The target was a MarR family transcriptional regulator from Cupriavidus. Its site consisted of helical surfaces and adjoining loops, and the binder was a nanobody, numbered here sequentially along its chain. All structures and binding effects described were computed, not measured.

Target sequence: MHAAALALGLAIQRAHAGLRLKLDDELGRRHGIGLTDFALLDHLDSSGGQSALAELMTPLGLQRSAVLKRVLTLEKIGLVARCGLGTSRSVALRPAARAVVSMARETVASICAGAATTLGPSDMDALPAALRTFAAAPGLRLA

Starting nanobody: QVQLQESGGGLVQAGGSLRLSCAASGNISSDDYMGWYRQAPGKEREFVAAIVGTENARYADSVKGRFTISRDNAKNTVYLQMNSLKPEDTAVYYCASMDNKYWGQGTQVTVSS

Structure prediction before any mutation:
């Protein structure tokens, strides 16, 4: 059981590392943003265009200070705007960001579809749910 | 109904400079982004720079520090100042606006060594 769990964890890490490297490169080349930037913008778009800064931590897997650093960079280039103070601070998409998100989604989908051609239809249907269950495990939460 | 017209391309020696212009006709909001893309032979089109309003610019890593995008809303024109040009900058440069819905026909930039 420990050997199988270790193998699963390493497979996830290797899949993530390869995907991150490829997506950072392609998003940078095509759209001038990184994968973390895309994930932040995509989350905002899916949340009605706005989200509290604290609510960005879990979707991105980042501490508050790292989220703030990404937000400040995106604000400087005109894609988001902040409002509020301290722990009540919100982040909103600016209109220009919707174009960037739309184009970046197409790039990400195309790359992921190419990578997924080696998966069968059953795996494509089942794998996202299994990974969501794994990611939500209480043992992965920090104290 | 937006038309984009690029100009300012040409042949230049490595280390040289060029300034590209993109004149827009029709209604473009000052809050819409305008951008420059480029495509070298046998390669896919890639992002170069974009500007929102007159102050919020972003650049591809390969051109940061060498290229500057600017916008003159009174003339409805976007500029790309290209300094310290390298042979790898050789490409057709395209202007684009509004979700890349509108594109110019492109202007050739050739950098010889």
């Amino acid at each position: 059981m420990h050997a199988a769990a270790l193998a699963l964890g390493l497979a996830i890490q290797r899949a993530h590392a390869g995907l991150r490297l490829k997506l950072d490169d392609e998003l940078g080349r095509r759209h001038g943003i990184g994968l973390t930037d895309f994930a932040l913008l995509d989350h905002l778009d899916s949340s009605g265009g706005q989200s509290a800064l604290a609510e960005l931590m879990t979707p991105l897997g980042l501490q508050r200070s790292a989220v703030l650093k990404r937000v400040l960079t995106l604000e400087k280039i005109g894609l988001v705007a902040r409002c509020g103070l301290g722990t009540s601070r919100s982040v909103a998409l600016r209109p220009a960001a919707r174009a960037v998100v739309s184009m970046a989604r197409e790039t990400v989908a195309s790359i992921c579809a190419g990578a997924a051609t080696t998966l069968g239809p059953s795996d494509m249907d089942a794998l996202p749910a299994a990974l969501r269950t794994f990611a939500a495990a209480p043992g992965l939460r920090l104290a | 109904q937006v038309q984009l017209q690029e100009s300012g391309g040409g042949l230049v020696q490595a280390g040289g400079s060029l300034r590209l212009s993109c004149a827009a006709s029709g209604n473009i909001s000052s809050d819409d982004y305008m951008g420059w893309y480029r495509q070298a032979p046998g390669k896919e089109r890639e992002f170069v720079a974009a500007i929102v309003g007159t102050e919020n610019a972003r650049y591809a890593d390969s051109v940061k520090g060498r290229f500057t995008i600017s916008r003159d809303n009174a003339k409805n024109t976007v500029y790309l100042q290209m300094n310290s040009l390298k042979p790898e900058d050789t490409a057709v440069y395209y202007c684009a606006s509004m979700d890349n819905k509108y594109w110019g026909q492109g202007t050739q930039v050739t950098v010889s060594s």

In the starting model, the binder's framework lay against target residues Arg29 to Gly32. Its CDR2 loop reached target Lys76 to Gly78, Arg94 and Ala96, while CDR3 met Ala99 and Met103. Each candidate was compared with the baseline, the best design up to that point.

The first candidate, R58F+K101P, was predicted to diminish binding. In CDR2, Arg58 had hydrogen-bonded to the backbone of target His31 and rested on Ile77, whereas Lys101 in CDR3 had no stable partner. Phenylalanine cannot donate that bond, but the complex could not be modelled reliably, and neither mutation could be singled out.

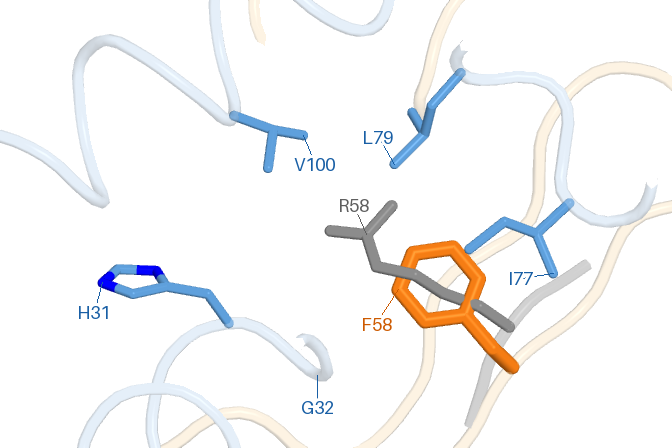
R58F near target His31 and Ile77, with the old side chain gray, the new one orange and target residues blue. Dashes in these pictures mark polar contacts in a single prediction; the discussion ignores those that don't recur across predictions.

Y33L+N56W was classed as affinity-reducing in the predictions. Tyr33 in CDR1 had only grazed the target, but Asn56 in CDR2 had hydrogen-bonded to target Arg94 and the Lys76 backbone. A bulky indole may have been a poor substitute for that small amide, although no dependable structure emerged.

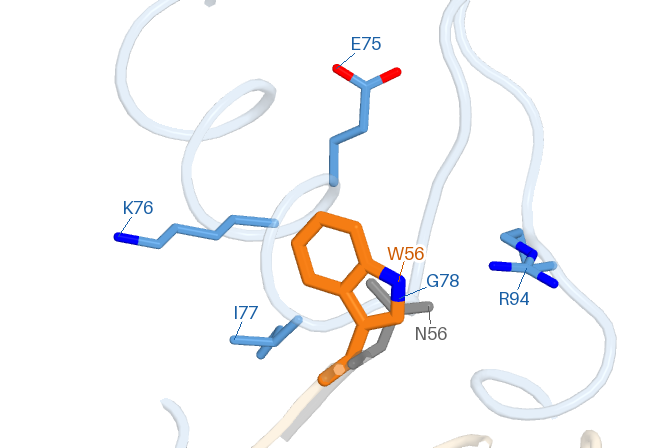
N56W beside target Lys76, Ile77 and Arg94.

With R58F+D99W, the predicted rank fell below the baseline. The pair removed the arginine's hydrogen bond and put a large ring in CDR3, where Asp99 had touched target Ala99. The binder's placement became uncertain.

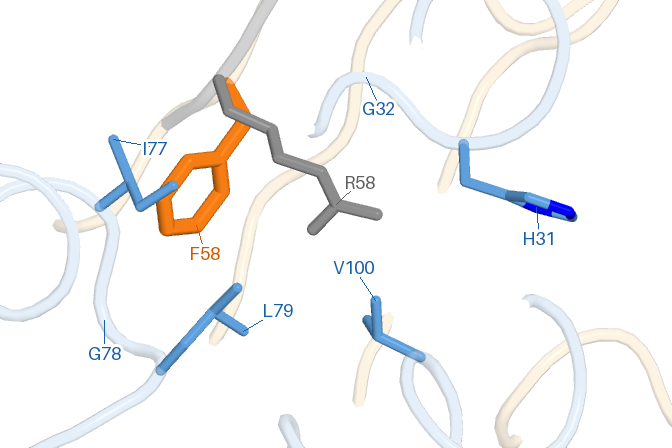
R58F laid onto the earlier pose, near target His31 and Ile77.

Modelled engagement waned with R58I+N100H. Isoleucine offered nothing polar to the backbone of target His31, and histidine altered the CDR3 residue that had leaned on target Met103. Without a trustworthy model, their effects could not be separated.

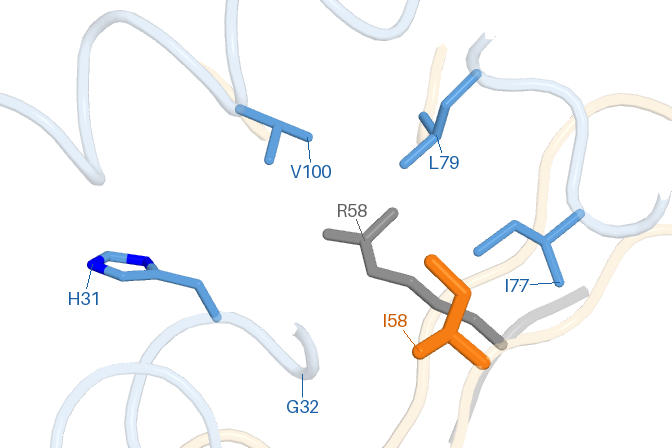
R58I near target His31, Gly32 and Ile77.

R58L+D99Y was expected to weaken binding. Leucine could in principle have suited target Ile77, but it came with an aromatic ring in place of the short aspartate beside target Ala99. No clear arrangement was found.

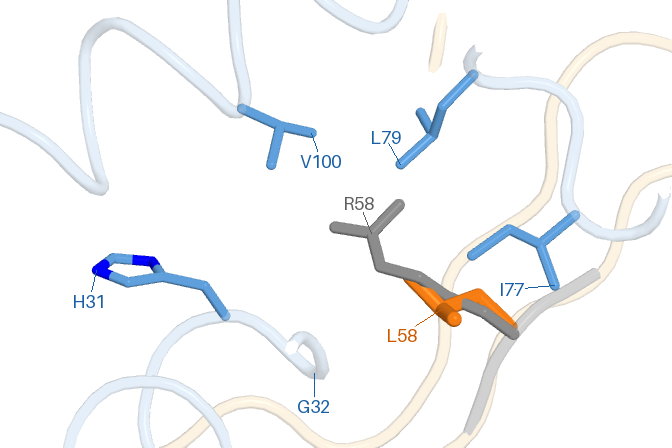
R58L superimposed on the earlier pose, near target His31 and Ile77.

The computed effect of N100V was affinity-reducing. Asn100 had lain against target Met103, a plausible partner for valine, yet the binding geometry became doubtful. The original contact did not explain the loss.

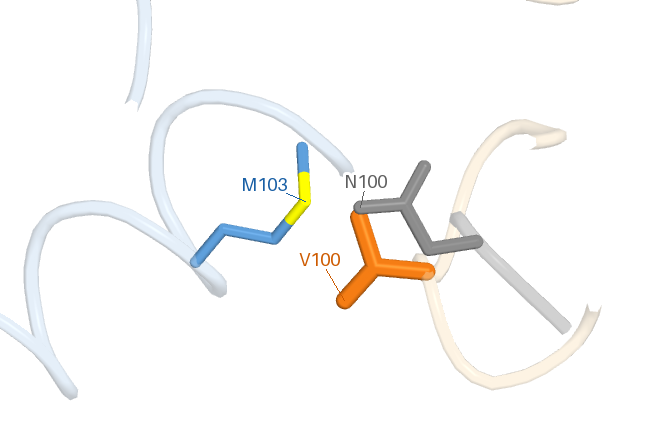
N100V beside target Met103.

V52D+N100S was predicted to rank beneath the baseline. Val52 in CDR2 had made a nonpolar contact with target Ala96, and Asn100 with Met103. Placing a charge against alanine may have been costly, but the model was unreliable and serine could also have contributed.

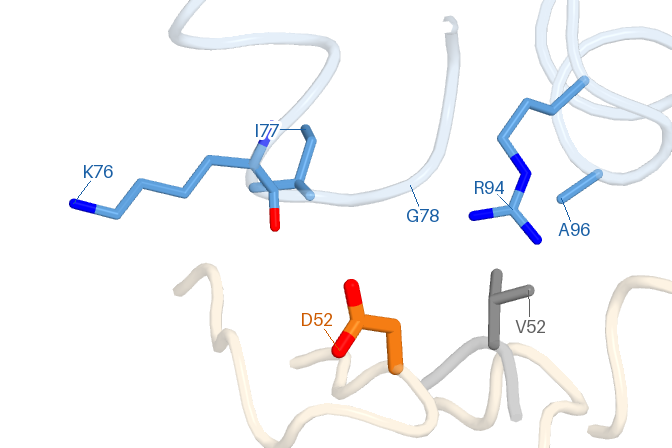
V52D near target Arg94 and Ala96.

With A57M, predicted engagement persisted essentially unchanged. Ala57 in CDR2 had brushed target Ile77, and methionine merely skimmed Lys76 and Ile77, while binder Glu46 lost its packing against Arg29. The longer side chain apparently found little to hold, and it was not kept.

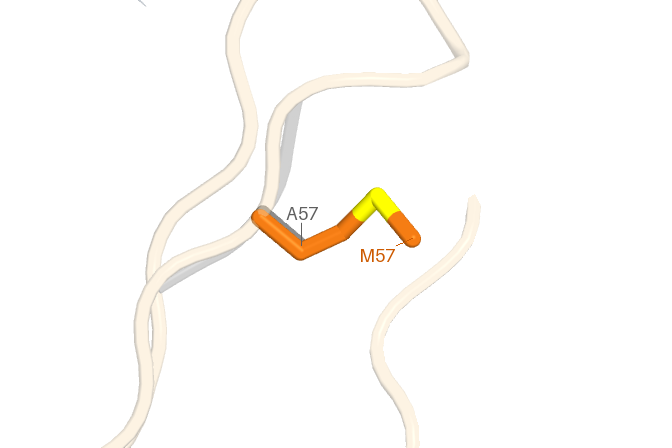
A57M, with no target residue close enough to be drawn.

V52Q lowered the predicted affinity and left the docking unresolved. This single mutation replaced the valine on target Ala96 with a flexible amide. Together with the aspartate result, it suggested that this position disfavored polar side chains of modest size.

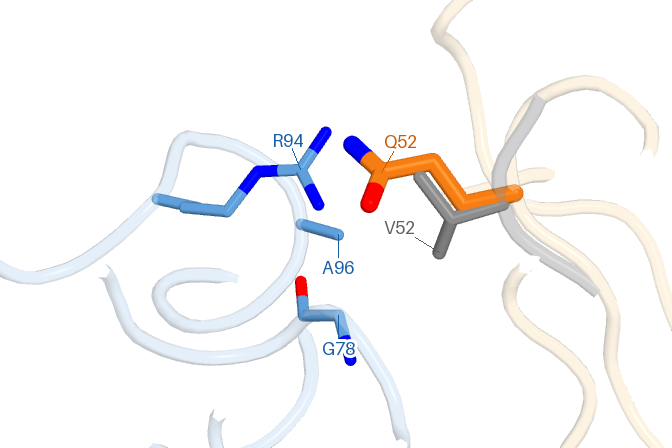
V52Q laid onto the earlier pose, near target Gly78, Arg94 and Ala96.

V52W+R58F was computed to be strongly affinity-enhancing and became the baseline. The binder shifted, and Trp52 lay against target Ile77, Gly78 and Arg94 instead of Ala96. A broad indole can cover both the exposed backbone at a glycine and the side chain of an arginine. Phe58 kept the Ile77 contact but gave up the hydrogen bond to His31.

In the new orientation, binder Tyr33 settled onto target Leu79 and Ala96. Binder Glu44 moved away from the like charge of target Glu26 and packed against Arg30, while Phe47 lost its packing there and Asn56 its bond to Lys76. Since R58F had featured in losing pairs, tryptophan plausibly drove the gain, but it was never tested alone.

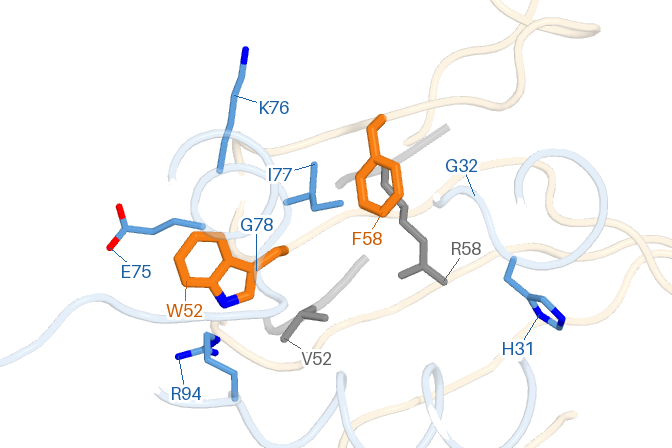
V52W+R58F with target His31, Ile77, Gly78 and Arg94.

With K101P, the binder was predicted to rank above the baseline, and the mutation was carried forward. Lys101 had by then come to rest on target Ala99, and proline preserved that contact. Its ring may have stiffened CDR3, although the contacts themselves showed no cause. Its earlier failure alongside R58F suggested that context mattered.

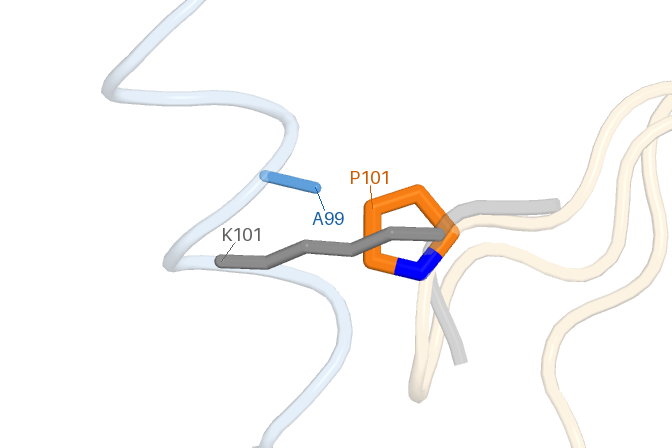
K101P beside target Ala99.

Modelled engagement intensified with T54S+D99T, which became the next baseline. Position 54 in CDR2 had no lasting target contact before or after. Thr99 sat on target Pro95 as aspartate had, perhaps suiting that nonpolar ring better because it was uncharged. Binder Tyr33 gained a hydrogen bond to the Ile77 backbone and contact with Gly78, and Trp103 replaced Met98 against target Met103. Neither mutation could be credited separately.

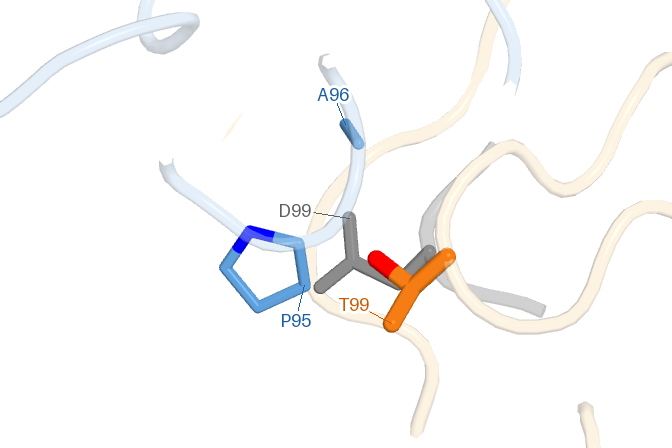
D99T near target Pro95 and Ala96.

N56S+F58K sharply diminished predicted binding. Asn56 no longer held the target, whereas Ser56 hydrogen-bonded to the Lys76 backbone. Lys58 bonded to the backbone of target Gly32 and still touched Ile77, and binder Met98 returned to Met103. However, binder Tyr33 lost its bond to Ile77 and its contact with Gly78. The new polar bonds apparently did not repay that disturbance and the loss of the phenyl ring.

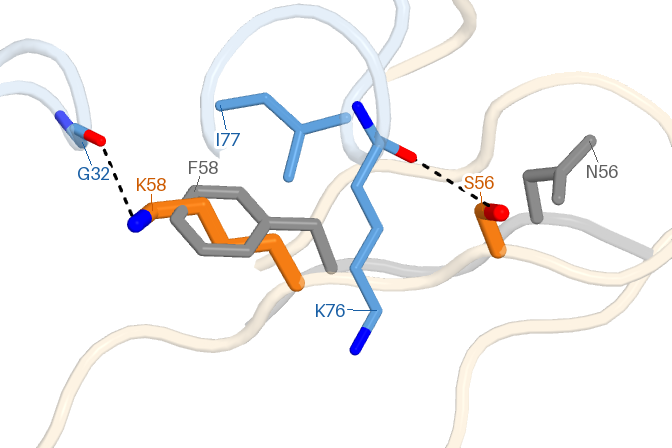
N56S+F58K with target Gly32, Lys76 and Ile77.

The prediction for Y33L+W52L was strongly affinity-reducing, with no credible complex. In the baseline, Tyr33 and Trp52 both covered target Gly78 and hydrogen-bonded to the backbone at Ile77 and Lys76, respectively. Leucines retained hydrophobicity but lacked flat faces and side-chain donors, so nonpolar character alone seemed insufficient.

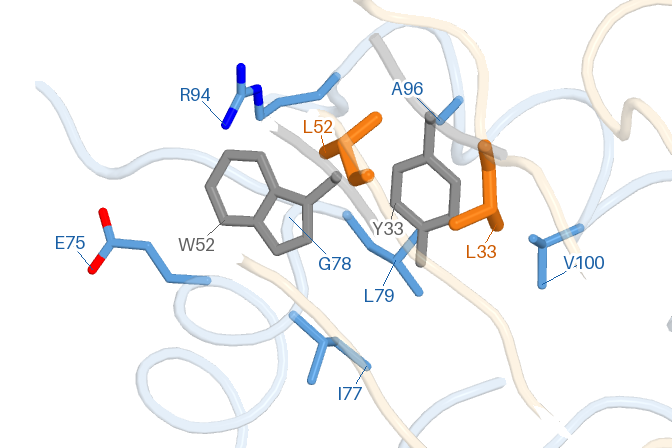
Y33L+W52L near target Ile77, Gly78, Leu79 and Arg94.

With Y33N+P101K, the predicted rank dropped far below the baseline, and the placement was ambiguous. Asparagine was probably too short to reproduce the tyrosine's reach across target Gly78, Leu79 and Ala96. Restoring lysine beside target Ala99 also undid an earlier gain.

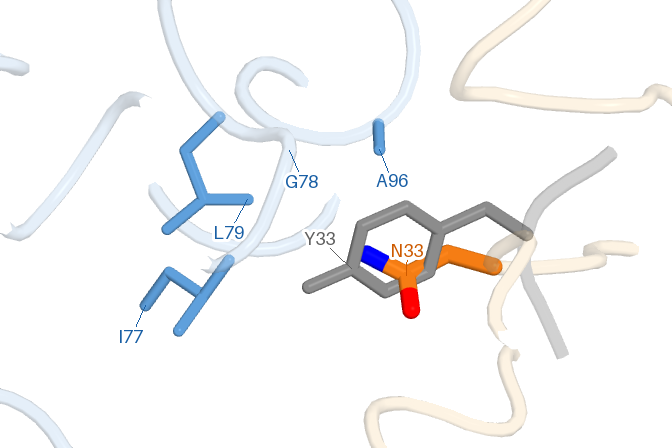
Y33N near target Ile77, Leu79 and Ala96.

Computed engagement waned steeply with D32V+Y33P. Valine could not maintain the salt bridge from Asp32 in CDR1 to target Arg94. Proline removed the tyrosine's ring and hydroxyl and may also have distorted the loop, though the model was too uncertain to tell.

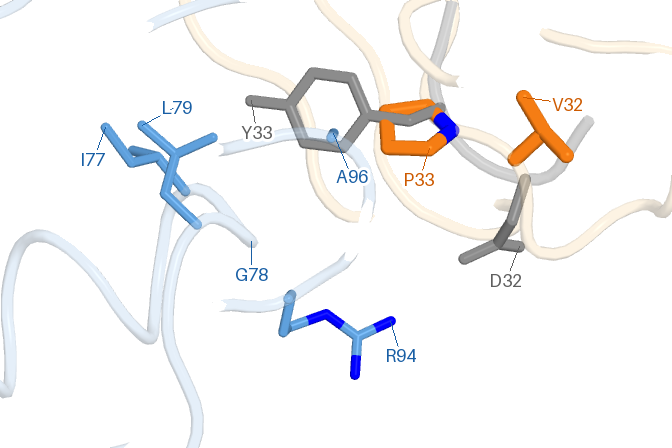
D32V+Y33P laid onto the earlier pose, near target Ile77, Leu79 and Arg94.

Y33M+W52N was expected to reduce binding greatly and yielded no well-defined complex. A flexible thioether and a small amide replaced the aromatic rings around target Ile77 and Gly78. The result again pointed to the value of those rings, although neither was removed on its own.

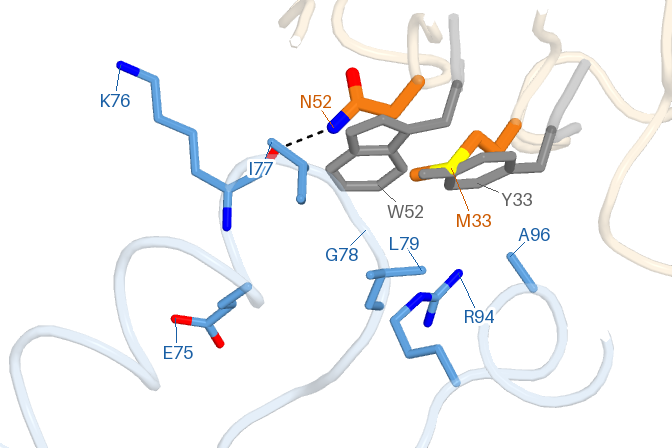
Y33M+W52N near target Lys76, Ile77, Gly78 and Arg94.

The best design carried V52W+T54S+R58F+D99T+K101P. It was predicted to bind far better than the starting nanobody, and its interface was modelled with confidence.

Final sequence: QVQLQESGGGLVQAGGSLRLSCAASGNISSDDYMGWYRQAPGKEREFVAAIWGSENAFYADSVKGRFTISRDNAKNTVYLQMNSLKPEDTAVYYCASMTNPYWGQGTQVTVSS

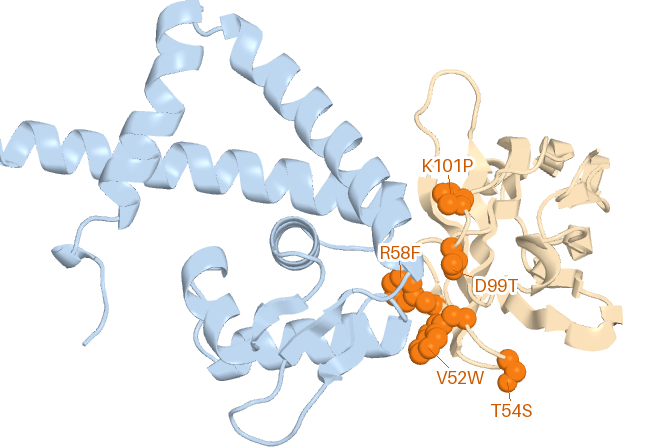
The final complex, with the target pale blue, the binder pale orange and side chains that differ from the start as orange spheres.

For this target, the predictions favored an aromatic cluster over the stretch from Lys76 to Leu79. Binder Tyr33 and Trp52 supplied broad rings able to hydrogen-bond to the target backbone, and Phe58 supplied a nonpolar face for Ile77. Acidic residues met the surrounding arginines: binder Asp32 paired with target Arg94, Glu44 with Arg30, and Glu46 with Arg29, while Phe47 added backbone hydrogen bonds. Along the target helix from Pro95 to Met103, the preferred design placed uncharged side chains, namely Met98, Thr99, Pro101 and Trp103.

The predictions argued against smaller replacements for binder Tyr33 and Trp52, and against trading the aromatic cluster for additional polar bonds. Large rings at binder positions 56 and 99 also fared poorly, though only in paired mutations on the starting design.